Student: A histidine in a loop of the target meets side chains from both CDR1 and CDR3 of a nanobody binder. The target is a CRM domain-containing protein from Desulfobulbaceae: MTTKQKTLSSKQIRYLRSLGHHLVPVAMVGQHGMTKEVLDAVKAVLASHELIKVKIQNTASLERHEAAEALAAKTGAALVQVIGRSVLLFKANKDIRPDKRIALP

The starting nanobody is: EVQLVESGGGVVQPGGSLRLSCVASRIIYRLDLVAWYRQTPGNQRDWLATILSNGTTNYADSVKGRFTVSRDNAKNTVYLQMNSLRPEDTALYYCRDFDRGYWGQGTLVTVSS

Here is the predicted structure of the unmutated complex.
Amino acid sequence: MTTKQKTLSSKQIRYLRSLGHHLVPVAMVGQHGMTKEVLDAVKAVLASHELIKVKIQNTASLERHEAAEALAAKTGAALVQVIGRSVLLFKANKDIRPDKRIALP
Amino acid sequence: EVQLVESGGGVVQPGGSLRLSCVASRIIYRLDLVAWYRQTPGNQRDWLATILSNGTTNYADSVKGRFTVSRDNAKNTVYLQMNSLRPEDTALYYCRDFDRGYWGQGTLVTVSS
């Protein structure tokens, strides 16, 4: 077993994408990029909700897929999907209430 | 089904202020992750700000420094304080709890001279 907790199977990714279809963004990477403030905000949301959507403003300098991968890496999340300028992130958290945890297939 | 209800919109001059309120339709529903959005005709809803149950906040660049999101846990209410309003802030404003994914009717803010 690898030490990385964010490697997901194809089945798990499809499941998470199905759950994430109805989510709306709750944070944004703006024109100033992945500042400490932005990363801390995304980490705080991930600490309470395992599957979230983050918007990348089109004025960001990085290509959106590169930005999405960097965001996932810098927050310790798995990148589930890039949908236009939205990024779906997953980070398992055993310390939240069981009814808020996503049971992966 | 529990919905969040927005109130506090109205007509205000440029440079003015308004405070919007966001409450659950049922008293026993405890607000958790709440975000504010706004929508102009023909456009998608734009995210403005998020507040977590622990008070952590995050803002869109377009409103940072002018808008403040806050919560009053005793009243189970989230607020959006809007200062230095501009005509481009004219929109229908919505709040939404992450776990309860339904949109309400919103509250209209009109900024005009």

Tutor: That is target H49, numbering each chain sequentially rather than by an antibody scheme. The site also includes the target's loop from L23 to M28 and a helix bearing A41, A44 and V45. Every structure and binding outcome here is a computer prediction, not a measurement.

Student: Binder L33 rests against target V26 and H49, and binder F98 against those two plus L23 and I52. True or false: L33Y/F98I is predicted to bind less tightly than the starting design.

Tutor: True, far less tightly. No reliable pose emerges. Both mutations reshape side chains around the same patch, so either could spoil the fit.

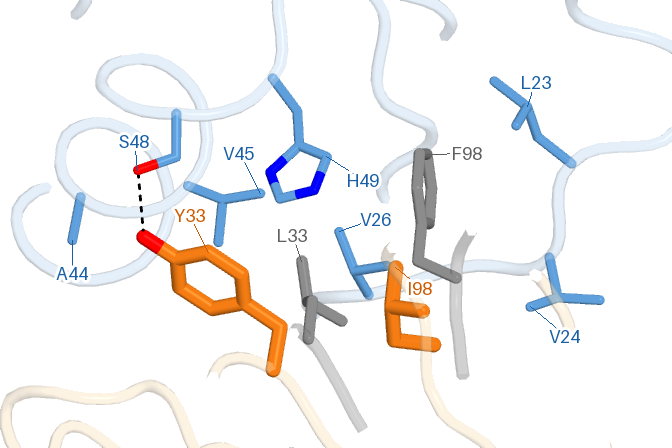
L33Y/F98I, with old side chains gray, new ones orange and target residues, including L23, V26 and H49, blue. Throughout, dashed lines are the polar contacts of just the one model drawn; the text counts only contacts that most of the models share.

Student: Binder D99 hydrogen-bonds to target H49, which L33 also touches. Does L33S/D99Y loosen the modelled hold?

Tutor: Yes, greatly, so the starting design stays. The binder's placement becomes uncertain. Serine may supply too little nonpolar surface, but its effect cannot be separated from the tyrosine's.

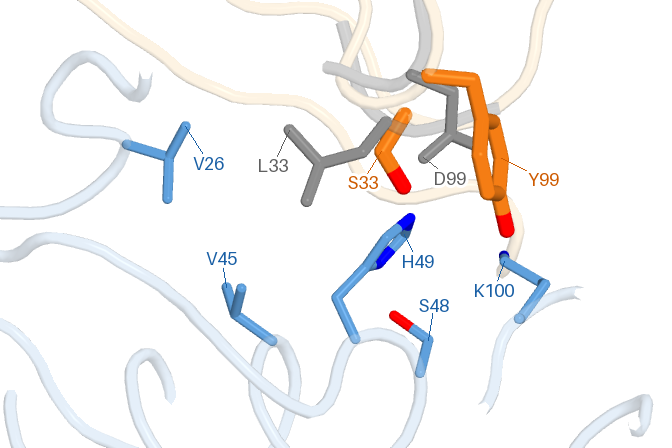
L33S/D99Y laid onto the earlier pose, near target V26, H49 and K100.

Student: Explain what D99Q alone, replacing that partner of target H49, does to predicted binding.

Tutor: It enhances binding, and this variant becomes the current lead. Q99 lies against target L23. Binder R96 gains a hydrogen bond to the target's H22 backbone, binder F98 pairs backbone to backbone with target V24, and binder T50 settles against target V26. Glutamine may let CDR3 sit better along the target loop.

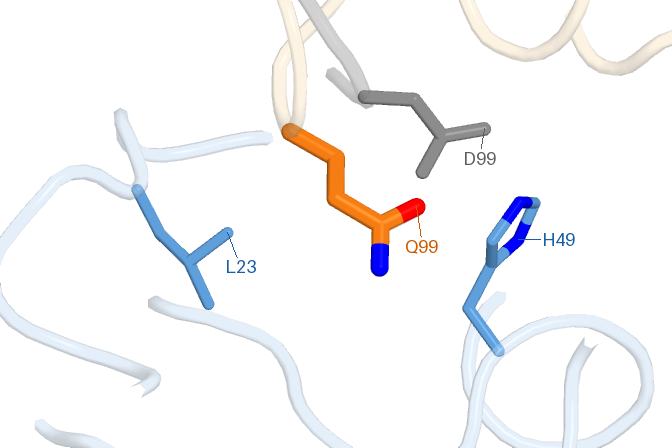
D99Q beside target L23 and H49, with the old binder laid onto the new pose.

Student: Binder L52 touches target A44 and V45, while Q99 touches target L23. Characterise the computed effect of L52F/Q99R.

Tutor: Strongly unfavourable: binding suffers, and there is no dependable pose. The ring might crowd the helix, or arginine might suit its surroundings poorly.

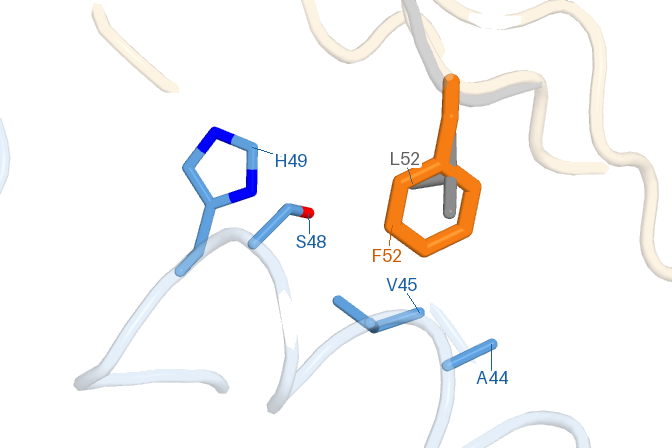
L52F laid onto the earlier pose, near target A44, V45, S48 and H49.

Student: Binder R96 bonds to the target's H22 backbone and lies against V24. What happens to predicted binding with R96F?

Tutor: It gets much weaker. The new contacts are uncertain, but a phenylalanine side chain cannot donate that hydrogen bond, and its rigid ring may fit badly where arginine can bend.

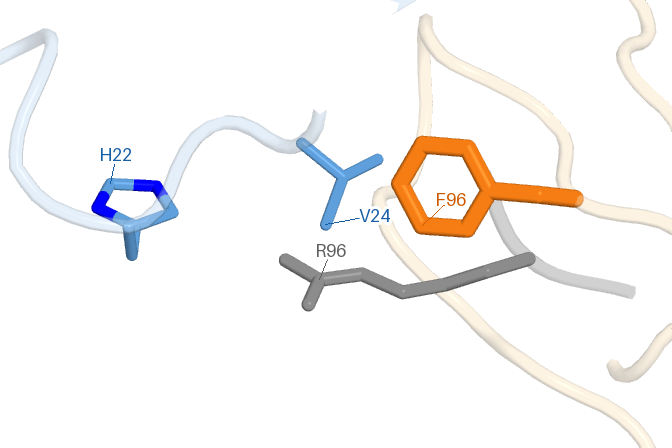
R96F beside target H22 and V24.

Student: Binder F98 contacts target L23, V26, H49 and I52, and bonds to the V24 backbone. True or false: F98L is expected to bind less tightly than the current lead.

Tutor: True, by a wide margin, and no trustworthy pose remains. Leucine is hydrophobic too, so this patch probably needs the ring's size and flat shape.

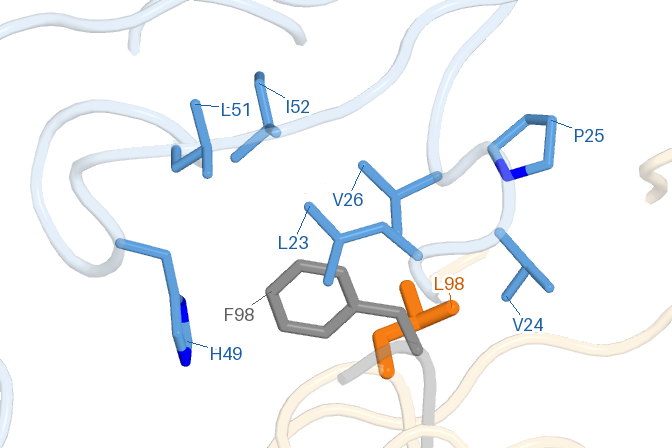
F98L laid onto the earlier pose, among target L23, V24, V26, H49 and I52.

Student: Binder D32 makes a hydrogen bond to target H49 and a salt bridge with target K100. Does D32T reduce the predicted hold?

Tutor: Yes, sharply. The complex has no clear arrangement. Neutral threonine cannot form the salt bridge, which suggests that the carboxylate is an important anchor.

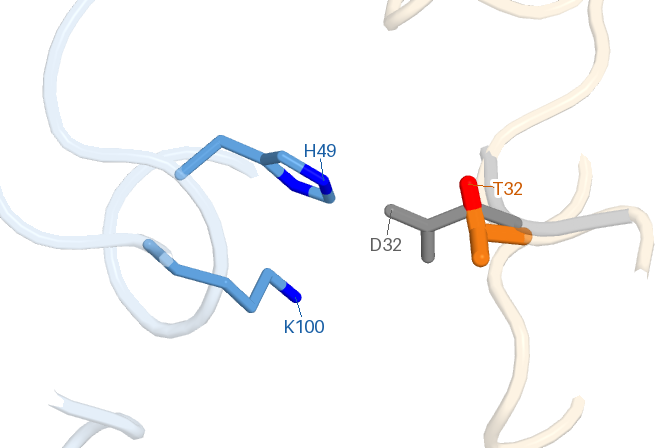
D32T laid onto the earlier pose, beside target H49 and K100.

Student: In CDR2, T56 only grazes target A44, and N58 rests on target A41. Explain what T56I/N58L does.

Tutor: It strengthens predicted binding, so both mutations join D99Q in the current lead. I56 packs against target A44, and L58 reaches target V45 as well as A41. Binder L52 gives up target A44, and binder F98 gives up target I52. Better nonpolar coverage of the helix probably outweighs those losses, though neither mutation can take the credit alone.

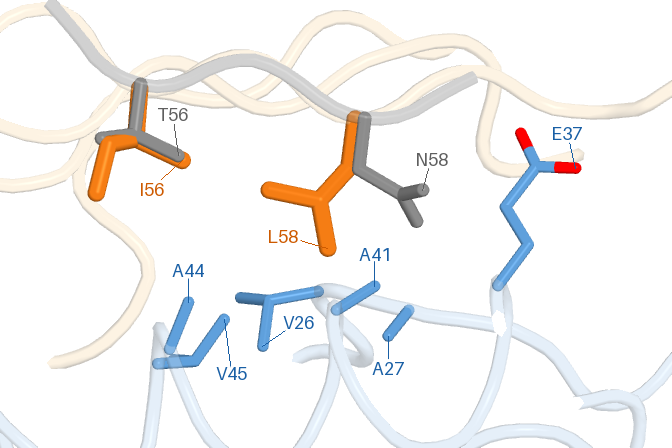
T56I/N58L with target residues including A41, A44 and V45.

Student: Binder L52 now leans on target V45. Characterise the effect of L52T.

Tutor: Unfavourable: modelled binding suffers. T52 merely brushes target S48. The shorter, more polar side chain seems unable to cover V45 as leucine does.

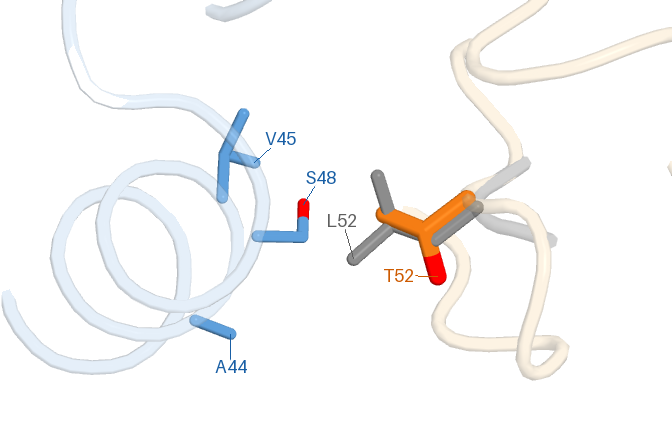
L52T near target A44, V45 and S48.

Student: Binder R100 has no consistent target contact. What happens if it changes along with that same leucine, in L52T/R100I?

Tutor: Predicted binding falls far below the current lead's. T52 skims target V45, and I100 finds no lasting partner. Binder L33 picks up target V45, but binder F98 loses its backbone bond to target V24 and its packing against V26. Since L52T alone costs less, R100I seems to add harm, perhaps by shifting CDR3.

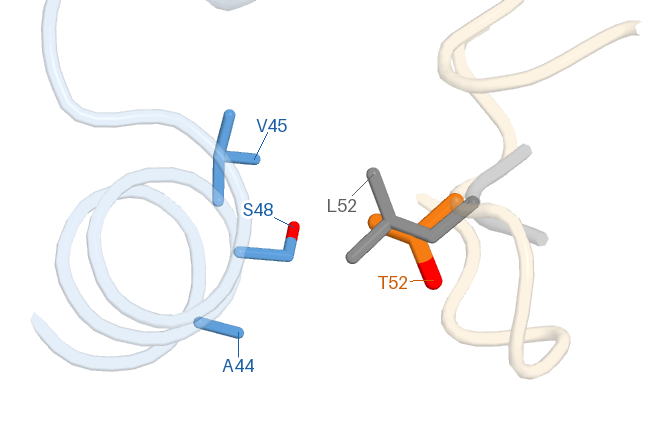
The L52T mutation of L52T/R100I, near target A44, V45 and S48.

Student: Binder T50 sits against target V26 and hydrogen-bonds to its backbone. True or false: T50S is predicted to bind less tightly.

Tutor: False; binding is roughly equal, and the current lead keeps threonine. S50 retains the hydrogen bond without the packing, so the methyl group appears dispensable.

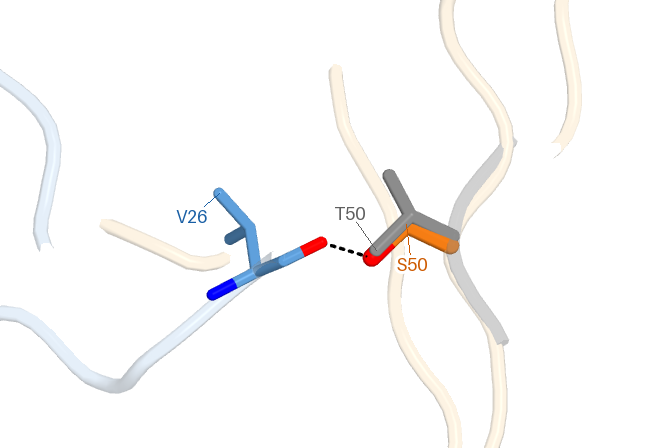
T50S beside target V26.

Student: Binder L58 covers target A41 and V45. Does L58D weaken the computed hold?

Tutor: Yes, severely, leaving no credible pose. A likely reason is the cost of stripping water from a charged group against nonpolar residues. Nearby target E37 might also repel it.

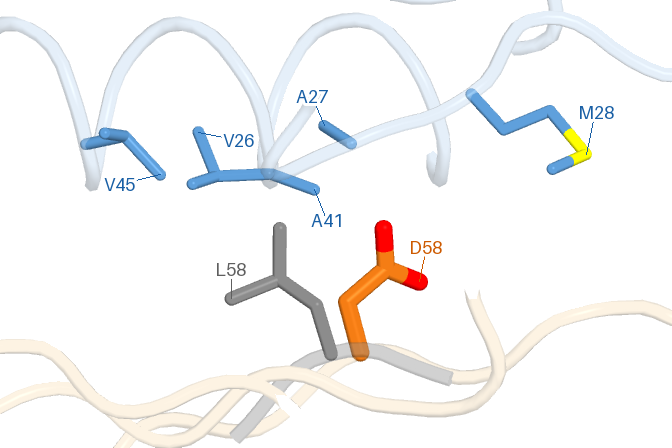
L58D near target V26, A27, M28, A41 and V45.

Student: Binder R96 engages target H22 and V24, whereas binder G101 has no stable contact. Explain what R96S/G101T does.

Tutor: It impairs predicted binding. S96 hardly reaches target V24, and T101 only grazes target H22. Binder L52 regains target A44 and binder F98 regains target I52, apparently without compensating. Losing arginine's reach is a plausible cause, although replacing a flexible glycine could matter too.

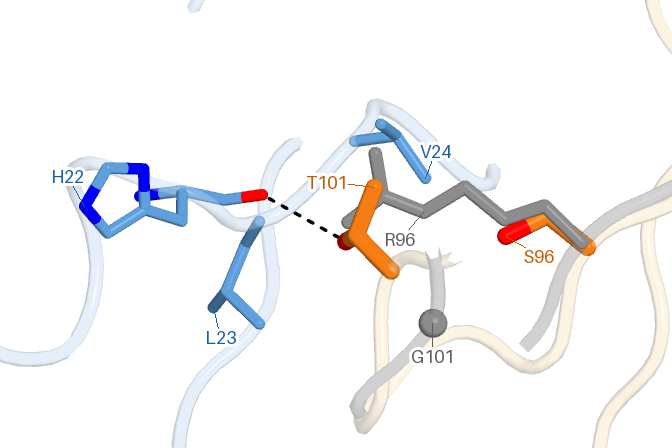
R96S/G101T beside target H22, L23 and V24.

Student: Binder F98 lies against target L23, V26 and H49, while binder R100 lacks a regular partner. Characterise the effect of F98L/R100Y.

Tutor: Very unfavourable: computed binding drops steeply, and the binder cannot be placed with confidence. This echoes F98L alone, so a ring at position 100 does not appear to replace the one at 98.

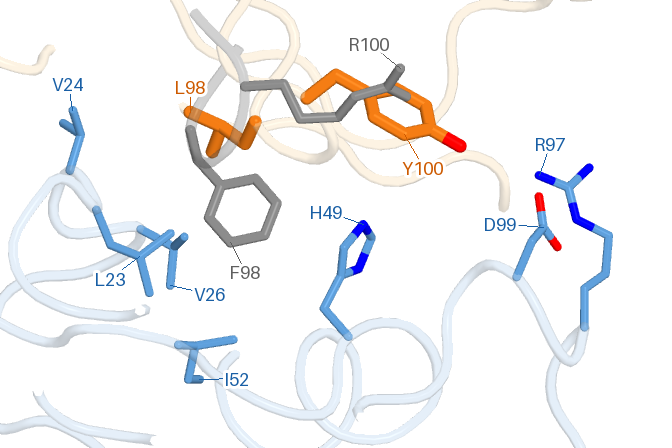
F98L/R100Y with target residues including L23, V26, H49 and I52.

Student: What happens with L58H, replacing the binder leucine that covers target A41 and V45?

Tutor: Very little; predicted binding is roughly unchanged, and leucine stays. H58 keeps target A41 but not V45, and binder I56 loses target A44. Meanwhile binder L52 recovers target A44, and binder F98 recovers target I52. These exchanges may balance out. Histidine is often neutral and offers a broad face, which could explain why it is tolerated where aspartate is not.

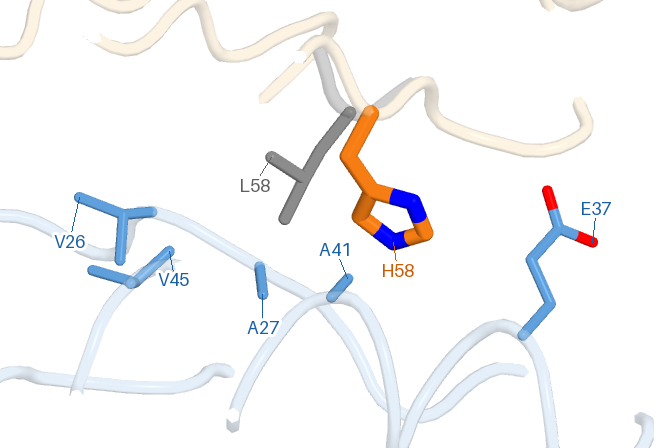
L58H near target V26, A27, E37, A41 and V45.

Student: In the current lead, binder L52 meets target V45, and Q99 now only brushes target H22, L23 and H49. True or false: L52V/Q99Y binds less tightly in the predictions.

Tutor: True, much less tightly. V52 makes only glancing contact with target V45, S48 and H49. Y99 rests on target H49 and hydrogen-bonds to the target's L51 backbone, while binder L58 gains target A27 and binder F98 gains target I52. However, F98 loses its backbone bond with target V24. That loss and the shorter side chain at 52 may outweigh the added contacts.

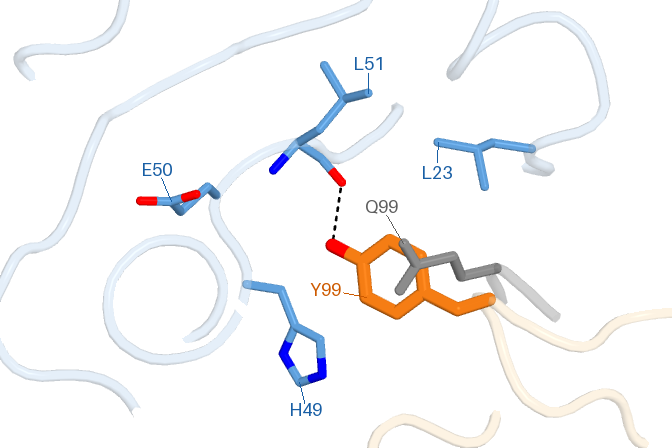
The Q99Y mutation of L52V/Q99Y, beside target L23, H49, E50 and L51.

Student: Does L52V/R96K reduce the modelled hold? It changes the binder leucine on target V45 and the arginine that meets target H22 and V24.

Tutor: Yes, the hold is reduced. V52 just skims target S48 and H49. K96 still lies against target V24 but lacks the bond to the H22 backbone. Both mutations preserve chemical class, yet each gives up a contact, so either may contribute.

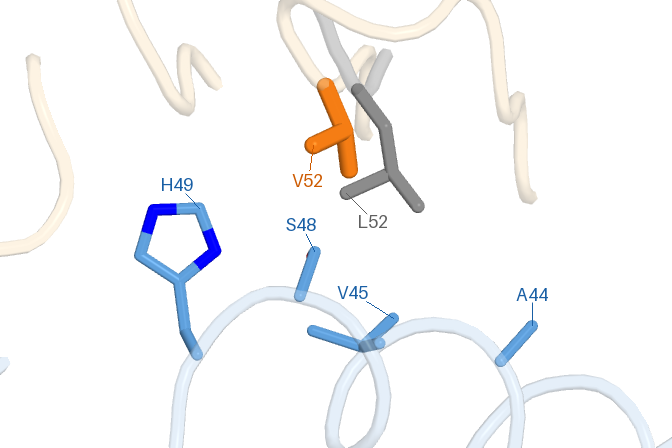
The L52V mutation of L52V/R96K, near target A44, V45, S48 and H49.

Student: Which design is best overall?

Tutor: The one carrying T56I/N58L/D99Q, which is predicted to bind far better than the start, with a confidently modelled interface: EVQLVESGGGVVQPGGSLRLSCVASRIIYRLDLVAWYRQTPGNQRDWLATILSNGITLYADSVKGRFTVSRDNAKNTVYLQMNSLRPEDTALYYCRDFQRGYWGQGTLVTVSS

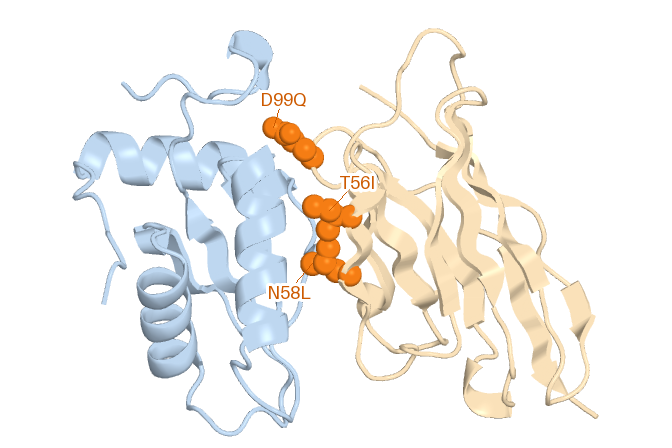
The final complex, with the target pale blue, the binder pale orange and the side chains changed by T56I/N58L/D99Q as orange spheres.

Student: So what does this target want from a binder?

Tutor: Around target H49, the predictions favor aromatic F98, which also covers target L23 and V26, and acidic D32, which also pairs with target K100. Binder L33 shares that patch, though it is never changed alone. Glutamine is preferred to aspartate at binder position 99, perhaps for how it seats CDR3.

Along the target loop, they favor hydrogen bonds to the backbone: binder R96 to target H22, binder F98 to target V24, and a small hydroxyl side chain at binder position 50 to target V26. The binder's framework contributes too, with Y37, W47 and W103 lining the loop and K64 pairing with target E37, although no variant tests them.

Over the helix, they favor sizeable nonpolar side chains, namely binder L52, I56 and L58, with histidine an acceptable alternative at 58. They argue against shortening binder residue 52, putting a negative charge at 58, removing the charge at 32, trading arginine for phenylalanine at 96, or giving up the ring at 98. Even CDR3 changes away from the interface deserve caution, because they may unsettle F98.